# Side-chain changes in a minibinder against DNA polymerase III subunit beta

The target was a bacterial protein annotated as DNA polymerase III subunit beta, possibly just one domain of it. Its site combined a hydrophobic loop, the adjoining helix and a short strand, with charged residues around the rim.

Target sequence: MIELIKGNLDKIAALCRRFGVGRLEVFGSAAHGSFDPIRSDVDFLVEFLPGQAMGPWLGNYFDFKAALEELLNRRVDLVMPRAMKNPYFIAEVNRSRTQVYAA

Starting binder, 78 residues in four helices: NRWRRELARLIRAALEDRMDEEEILAEAERVADEIEAEGEGEPEGAISARNFRSLGRAILQFREADPEELRENLAFLQ

Predicted complex (target, then binder):
């Protein structure tokens, strides 16, 4: 996984605990090292802990996304593994998914 | 307010299968454009134009992964 993520693992873990994330994984270019430091989004798989409410406006989801974007100074995409349906996308994600945080 | 009603409408449409995925994504983008065009800062709560632009995808993910969360959000908004 890219140095941007490795260099921030403690801060990412603190955000995961704060927002009730049970598991966070990176996939795509940020996991493989083909990452464009100017243009690439960082792609995460996110699993929230059982019982973690999103609250009004799905606020917990968006506040976590925004906190990661501020920390990493770039756009972040969050994908929930249970929402993936396309088997080719699932296969591609599984080739690169790398654990960043586990509660 | 208006953005609360728009969010509730999108969540309801997703839960009741009244709009397909393409329609939900397009509608979320349209509302986000309206928020930006009005020149206001953050709408109500944690939802901004940028967040509303991403909302369609978030709704679709929660519909598949945790639809009870969407039902709780809909109840809060009403």
């Amino acid at each position: 996984m890219i140095e941007l993520i490795k260099g921030n693992l403690d801060k990412i873990a603190a955000l995961c605990r704060r927002f009730g994330v049970g598991r966070l994984e990176v996939f795509g270019s940020a996991a493989h090292g083909s990452f464009d430091p100017i243009r690439s989004d960082v792609d995460f798989l996110v699993e929230f802990l059982p019982g973690q409410a999103m609250g009004p406006w799905l606020g917990n989801y968006f506040d976590f996304k925004a906190a990661l974007e501020e920390l990493l100074n770039r756009r972040v995409d969050l994908v929930m593994p249970r929402a993936m349906k396309n088997p080719y996308f699932i296969a591609e994600v599984n080739r690169s998914r790398t654990q960043v945080y586990a509660a | 307010n208006r953005w609360r009603r728009e969010l509730a409408r999108l969540i309801r449409a997703a839960l009741e299968d009244r709009m397909d995925e393409e329609e939900i994504l397009a509608e979320a983008e349209r509302v986000a454009d309206e928020i930006e065009a009005e020149g206001e800062g953050e709408p109500e709560g944690a939802i901004s134009a940028r967040n509303f632009r991403s909302l369609g995808r978030a709704i679709l993910q929660f519909r598949e992964a945790d639809p009870e969360e969407l039902r709780e959000n809909l109840a809060f908004l009403q």

All structures and outcomes here came from computed predictions, not measurements. Every change was in the binder, and each design was built from and compared with the best so far, called the working design.

## The aromatic patch and its borders

Following p.Leu7Met/p.Glu44Ile/p.Ser54Glu, predicted affinity increased over the start. Binder Met7 in helix 1 kept leucine's contact with target Trp57, and loop residue Ile44 settled against a ring that glutamate had only grazed. In helix 3, binder Glu54 traded serine's contact with target Phe62 for a salt bridge to target Lys65. Either new contact could have helped, and all three changes entered the working design.

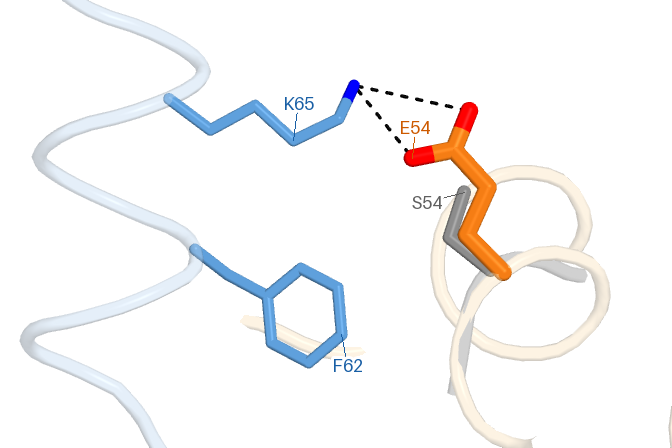
p.Ser54Glu beside target Phe62 and Lys65, with the old side chain gray, the new one orange and target residues blue. Each close-up shows one of several predicted models, with close polar atoms joined by dashes; the text counts only contacts that most of the models share.

With p.Ile47Ser/p.Glu69Ile, the modelled hold on the target loosened. The small, polar serine gave up the binder loop's Ile47 contact with target Trp57. In helix 4, binder Ile69 still touched target Met54 but lost glutamate's hydrogen bonds to the backbone of target Met54 and Gly55, which a hydrocarbon side chain cannot make.

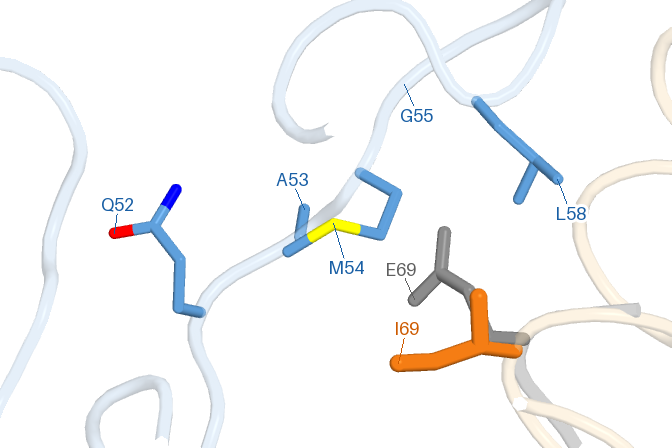
p.Glu69Ile beside target Ala53, Met54 and Gly55.

The p.Leu55Lys/p.Arg63Asp/p.Leu70Ala variant's predicted affinity sank far below the working design's, and the complex could not be modelled reliably. Binder Leu55 and Leu70 had rested on target Phe62 and Leu58. Charging one and shortening the other plausibly outweighed any relief from removing binder Arg63 near the like-charged target Lys85.

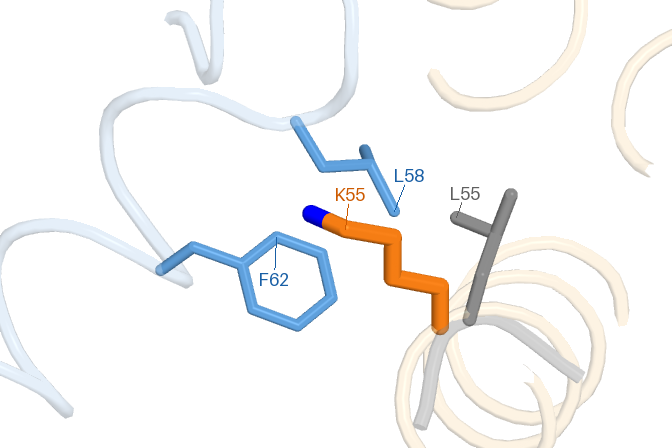
p.Leu55Lys with target Leu58 and Phe62.

## The backbone of the target's loops

For p.Ala65Gly/p.Asn73Ile, the prediction flagged an affinity loss. Binder Asn73 in helix 4 had hydrogen-bonded to the backbone of target Gly55, Trp57 and Leu58; isoleucine kept only the packing against Leu58. In helix 3, binder Gly65 lost alanine's backbone hydrogen bond to target Arg82 and scarcely reached target Met80.

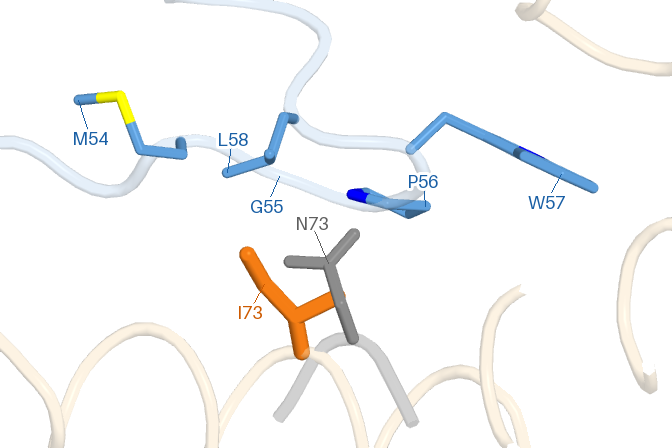
p.Asn73Ile beside the target loop from Met54 to Leu58.

After p.Ile44Glu/p.Ala65Gly/p.Phe76Pro, computed affinity decreased. All three changes removed nonpolar contact: binder Glu44 only brushed target Trp57, Gly65 hardly met target Met80 and Arg82, and Pro76 lost phenylalanine's contact with target Pro56. Glycine and proline may also have destabilized their helices.

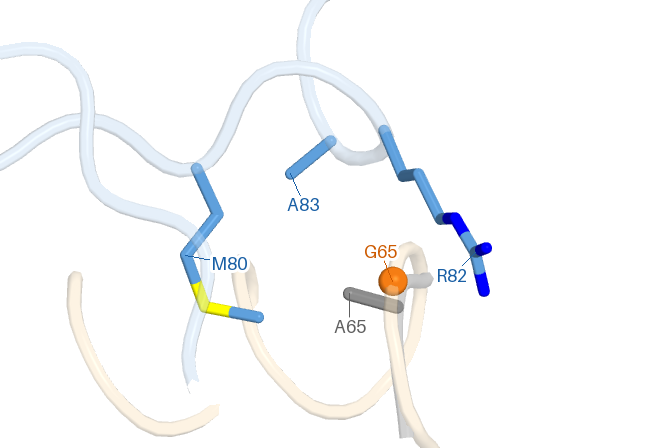
p.Ala65Gly with target Met80, Arg82 and Ala83.

With p.Glu54Phe/p.Ala58Gln/p.Glu69Gln, the predicted hold loosened sharply. Binder Phe54 forfeited the salt bridge to target Lys65, while Gln69 bonded to the backbone of target Gln52 and Met54 instead of Met54 and Gly55. Binder Gln58 gained a hydrogen bond to target Tyr61, but may have been bulky for alanine's place against that ring and target Phe62.

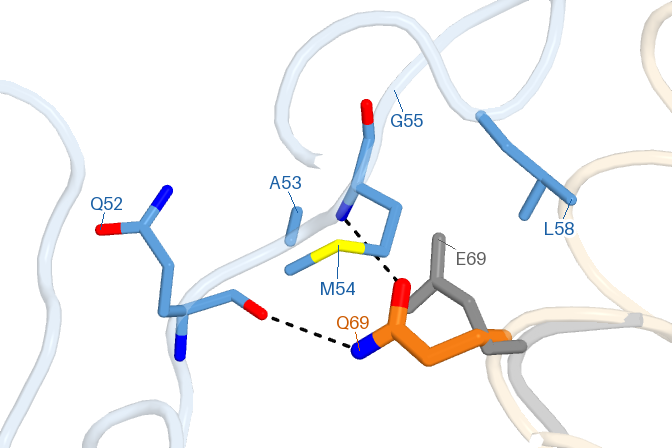
p.Glu69Gln beside target Gln52, Met54 and Gly55.

## The strand and the charged rim

The p.Met7Phe/p.Gln61Tyr/p.Glu64Gln variant's expected affinity fell well below the working design's. In helix 3, binder Gln61 had hydrogen-bonded to target Tyr61 and the backbone of target Leu78 and Met80; tyrosine merely leaned on Met80. Neutral binder Gln64 lost the salt bridge to target Lys85. Binder Phe7 reached target Leu58 as well as Trp57, evidently without compensating.

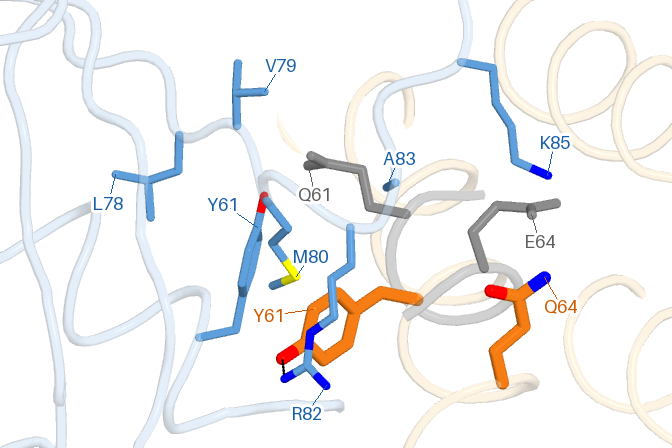
p.Gln61Tyr/p.Glu64Gln with target Tyr61, Leu78, Met80 and Lys85.

For p.Arg50His/p.Asn51Asp, the calculation pointed to an affinity loss. In helix 3, binder His50 replaced arginine's like-charge encounters with target Lys65 and Arg75 by hydrogen bonds, but surrendered a salt bridge to target Glu69. Binder Asp51 stayed on target Phe62, while binder Glu54 lost its bridge to target Lys65 and lay near target Asp77. The lost ion pairs may have mattered more than the relieved repulsion.

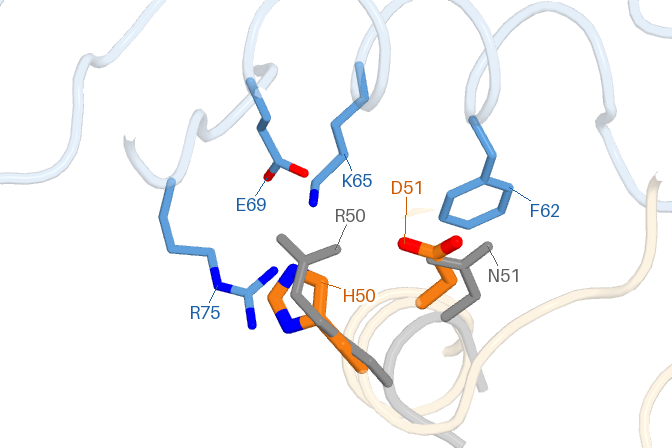
p.Arg50His/p.Asn51Asp with target Phe62, Lys65, Glu69 and Arg75.

## Around target Trp57 and Leu58

Following p.Met7Leu/p.Ala65Gly/p.Glu69Gln, predicted affinity decreased steeply. Binder Leu7 still met target Trp57. Binder Gly65 kept its backbone bond to target Arg82 but lost alanine's packing there and on target Met80, and binder Gln69 again exchanged target Gly55 for Gln52. These modest shifts did not readily explain so large a drop.

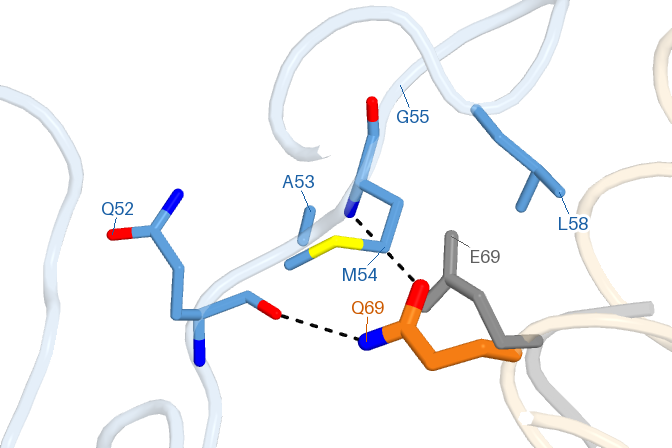
p.Glu69Gln near target Gln52, Ala53, Met54 and Gly55.

With p.Phe76Val/p.Leu77Trp, the modelled hold was essentially unchanged. In helix 4, binder Val76 lost contact with target Pro56, while the larger Trp77 covered target Gly55 and Pro56 instead of Trp57. One ring perhaps stood in for the other, although binder Asn73 lost two backbone bonds. The changes were not carried forward.

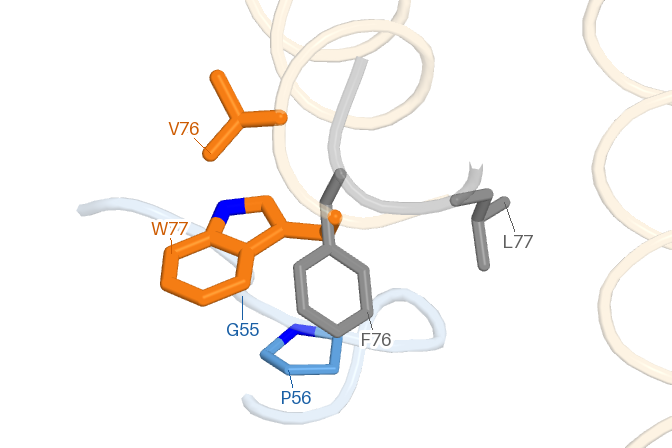
p.Phe76Val/p.Leu77Trp beside target Gly55 and Pro56, with the old binder laid onto the new pose.

The p.Met7Leu/p.Asn73Asp variant's computed affinity dropped far below the working design's. Binder Leu7 stayed on target Trp57. Binder Asp73 kept backbone bonds to target Trp57 and Leu58 but lost the one to Gly55. Aspartate lacks the amide's hydrogen-bond donor, and its charge may have been costly in this hydrophobic loop.

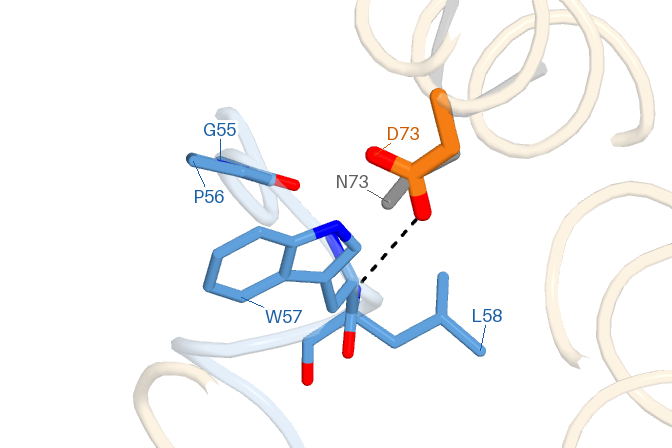
p.Asn73Asp with target Gly55, Pro56, Trp57 and Leu58.

For p.Phe62Glu/p.Glu64Gln, the prediction flagged a large affinity loss, with no dependable binding arrangement. Binder Phe62 in helix 3 had nestled among target Met54, Leu58, Tyr61 and Met80, an unpromising place for a carboxylate. The second change also removed the binder charge paired with target Lys85, so the two effects could not be separated.

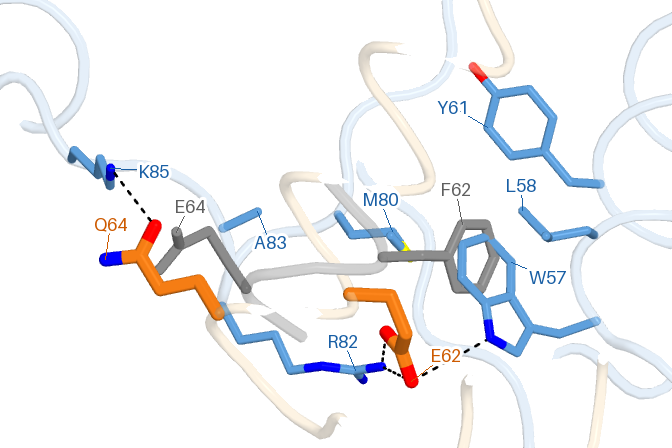
p.Phe62Glu/p.Glu64Gln with target Leu58, Tyr61, Met80 and Lys85.

After p.Met7Tyr/p.Asn73Gln, predicted affinity increased. Binder Tyr7 offered target Trp57 an aromatic partner, and the longer Gln73 preserved all three of asparagine's bonds to the target backbone. Binder Phe52 gained contact with target Trp57, and binder Glu54 with target Phe62, while binder Leu70 and Leu77 withdrew. A better fit around the loop seemed plausible, though neither change was tested alone. This became the working design.

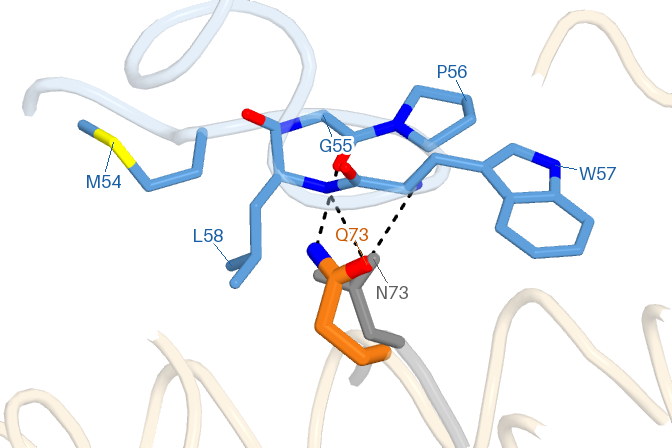
p.Asn73Gln with target Gly55, Trp57 and Leu58.

## Both flanks of the site

With p.Tyr7Arg/p.Glu21Gln, the predicted hold loosened greatly. Binder Arg7 still lay against target Trp57, but Gln21 in helix 2 lost glutamate's salt bridge to target Lys85. Binder Ile47 also left target Trp57, and binder Arg50 lost its bridge to target Glu69, suggesting a wider disturbance.

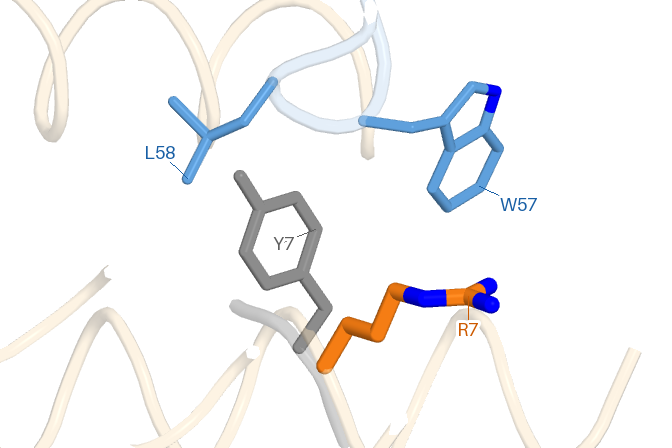
p.Tyr7Arg with target Trp57 and Leu58.

The p.Glu21Ala/p.Gly45Ser/p.Ala65Ile variant's expected affinity sank below the working design's. Binder Ala21 could not pair with target Lys85, and loop residue Ser45 lost glycine's backbone bond to target Trp57. Binder Ile65 added contact with target Ala83, but its bulk may have displaced binder Gln61, which let go of target Leu78 and Val79.

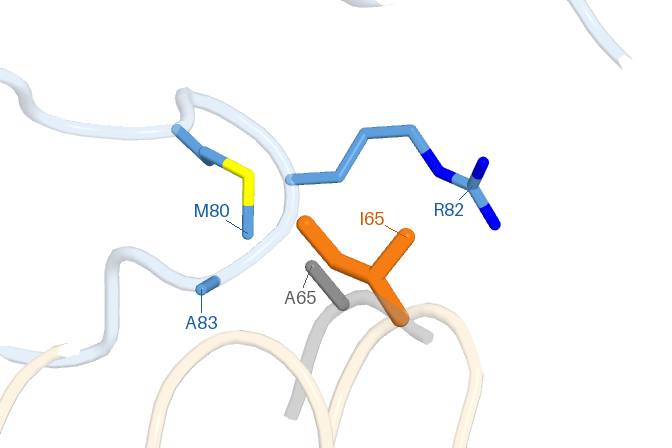
p.Ala65Ile with target Met80, Arg82 and Ala83.

For p.Tyr7Leu/p.Glu69Gln, the model indicated an affinity loss. Binder Leu7 kept touching target Trp57, though binder Phe52 no longer did. Binder Gln69 retained glutamate's bond to the target Met54 backbone and added one to target Gln52. Losing aromatic packing or the negative charge might have outweighed that extra bond.

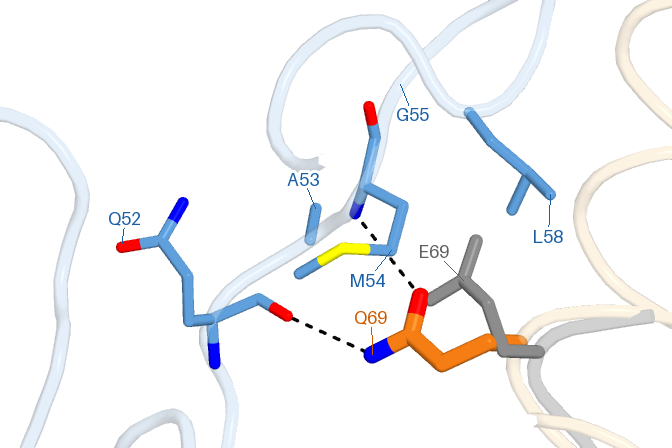
p.Glu69Gln alongside target Gln52 and Met54.

Following p.Leu55Phe/p.Gln61Val, computed affinity decreased markedly. Binder Phe55 reached target Trp57 as well as Phe62, but Val61 lost all of glutamine's hydrogen bonds and touched only target Met80. As with tyrosine earlier, the missing amide was a likely cost.

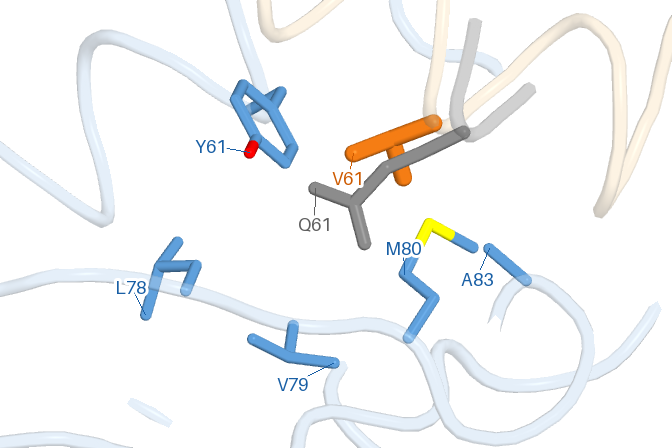
p.Gln61Val with target Tyr61, Leu78, Val79 and Met80.

With p.Tyr7Lys/p.Glu64Gln/p.Phe76Met, the modelled hold loosened substantially. Binder Lys7 stayed on target Trp57, Gln64 stayed on target Ala83 and Lys85, and Met76 shifted from target Pro56 and Trp57 to Gly55 and Pro56. These similar contacts explained little, although two rings had left the loop and a favorable charge had gone from beside target Lys85.

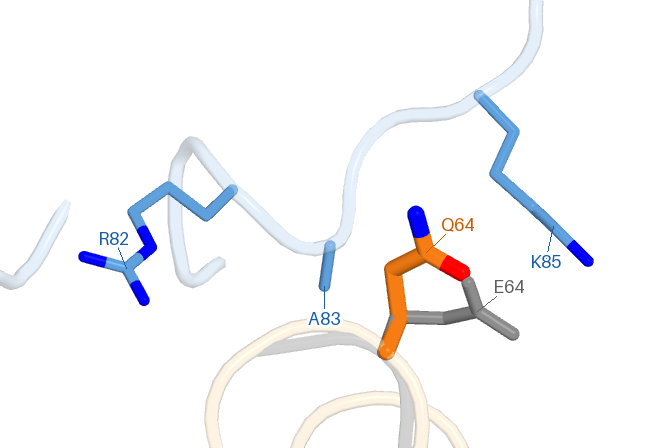
p.Glu64Gln with target Arg82, Ala83 and Lys85.

## What the target asked of a binder

The best design differed from the start by p.Leu7Tyr/p.Glu44Ile/p.Ser54Glu/p.Asn73Gln. It had a confidently modelled interface and far higher predicted affinity than the start.

Final binder: NRWRREYARLIRAALEDRMDEEEILAEAERVADEIEAEGEGEPIGAISARNFRELGRAILQFREADPEELREQLAFLQ

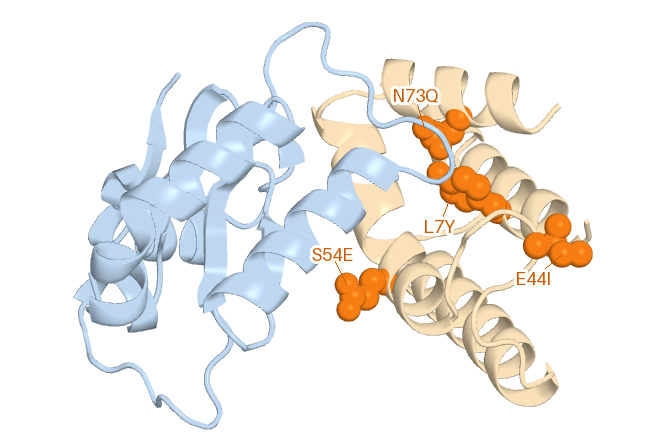
The final complex, with the target pale blue, the binder pale orange and side chains differing from the start as orange spheres.

Because changes always came in groups, each preference remained an inference. The predictions favored nonpolar cover for the target's hydrophobic patch: binder Tyr7, Ile47, Phe52 and Phe76 around target Trp57, binder Leu55 and a small Ala58 against target Phe62, and binder Phe62 among target Met54, Leu58, Tyr61 and Met80.

They also favored neutral amides facing exposed target backbone, with binder Gln61 at Leu78 and Met80 and binder Gln73 along the loop from Gly55 to Leu58. Glutamate was preferred at binder position 69 near the target Met54 backbone, at 54 opposite target Lys65, and at 21 and 64 near target Lys85. Binder Arg50 paired with target Glu69.

The predictions argued against charges at binder positions 7, 55, 62 and 73, against losing the amide at 61 or 73, and against either glycine or bulky isoleucine in place of binder Ala65.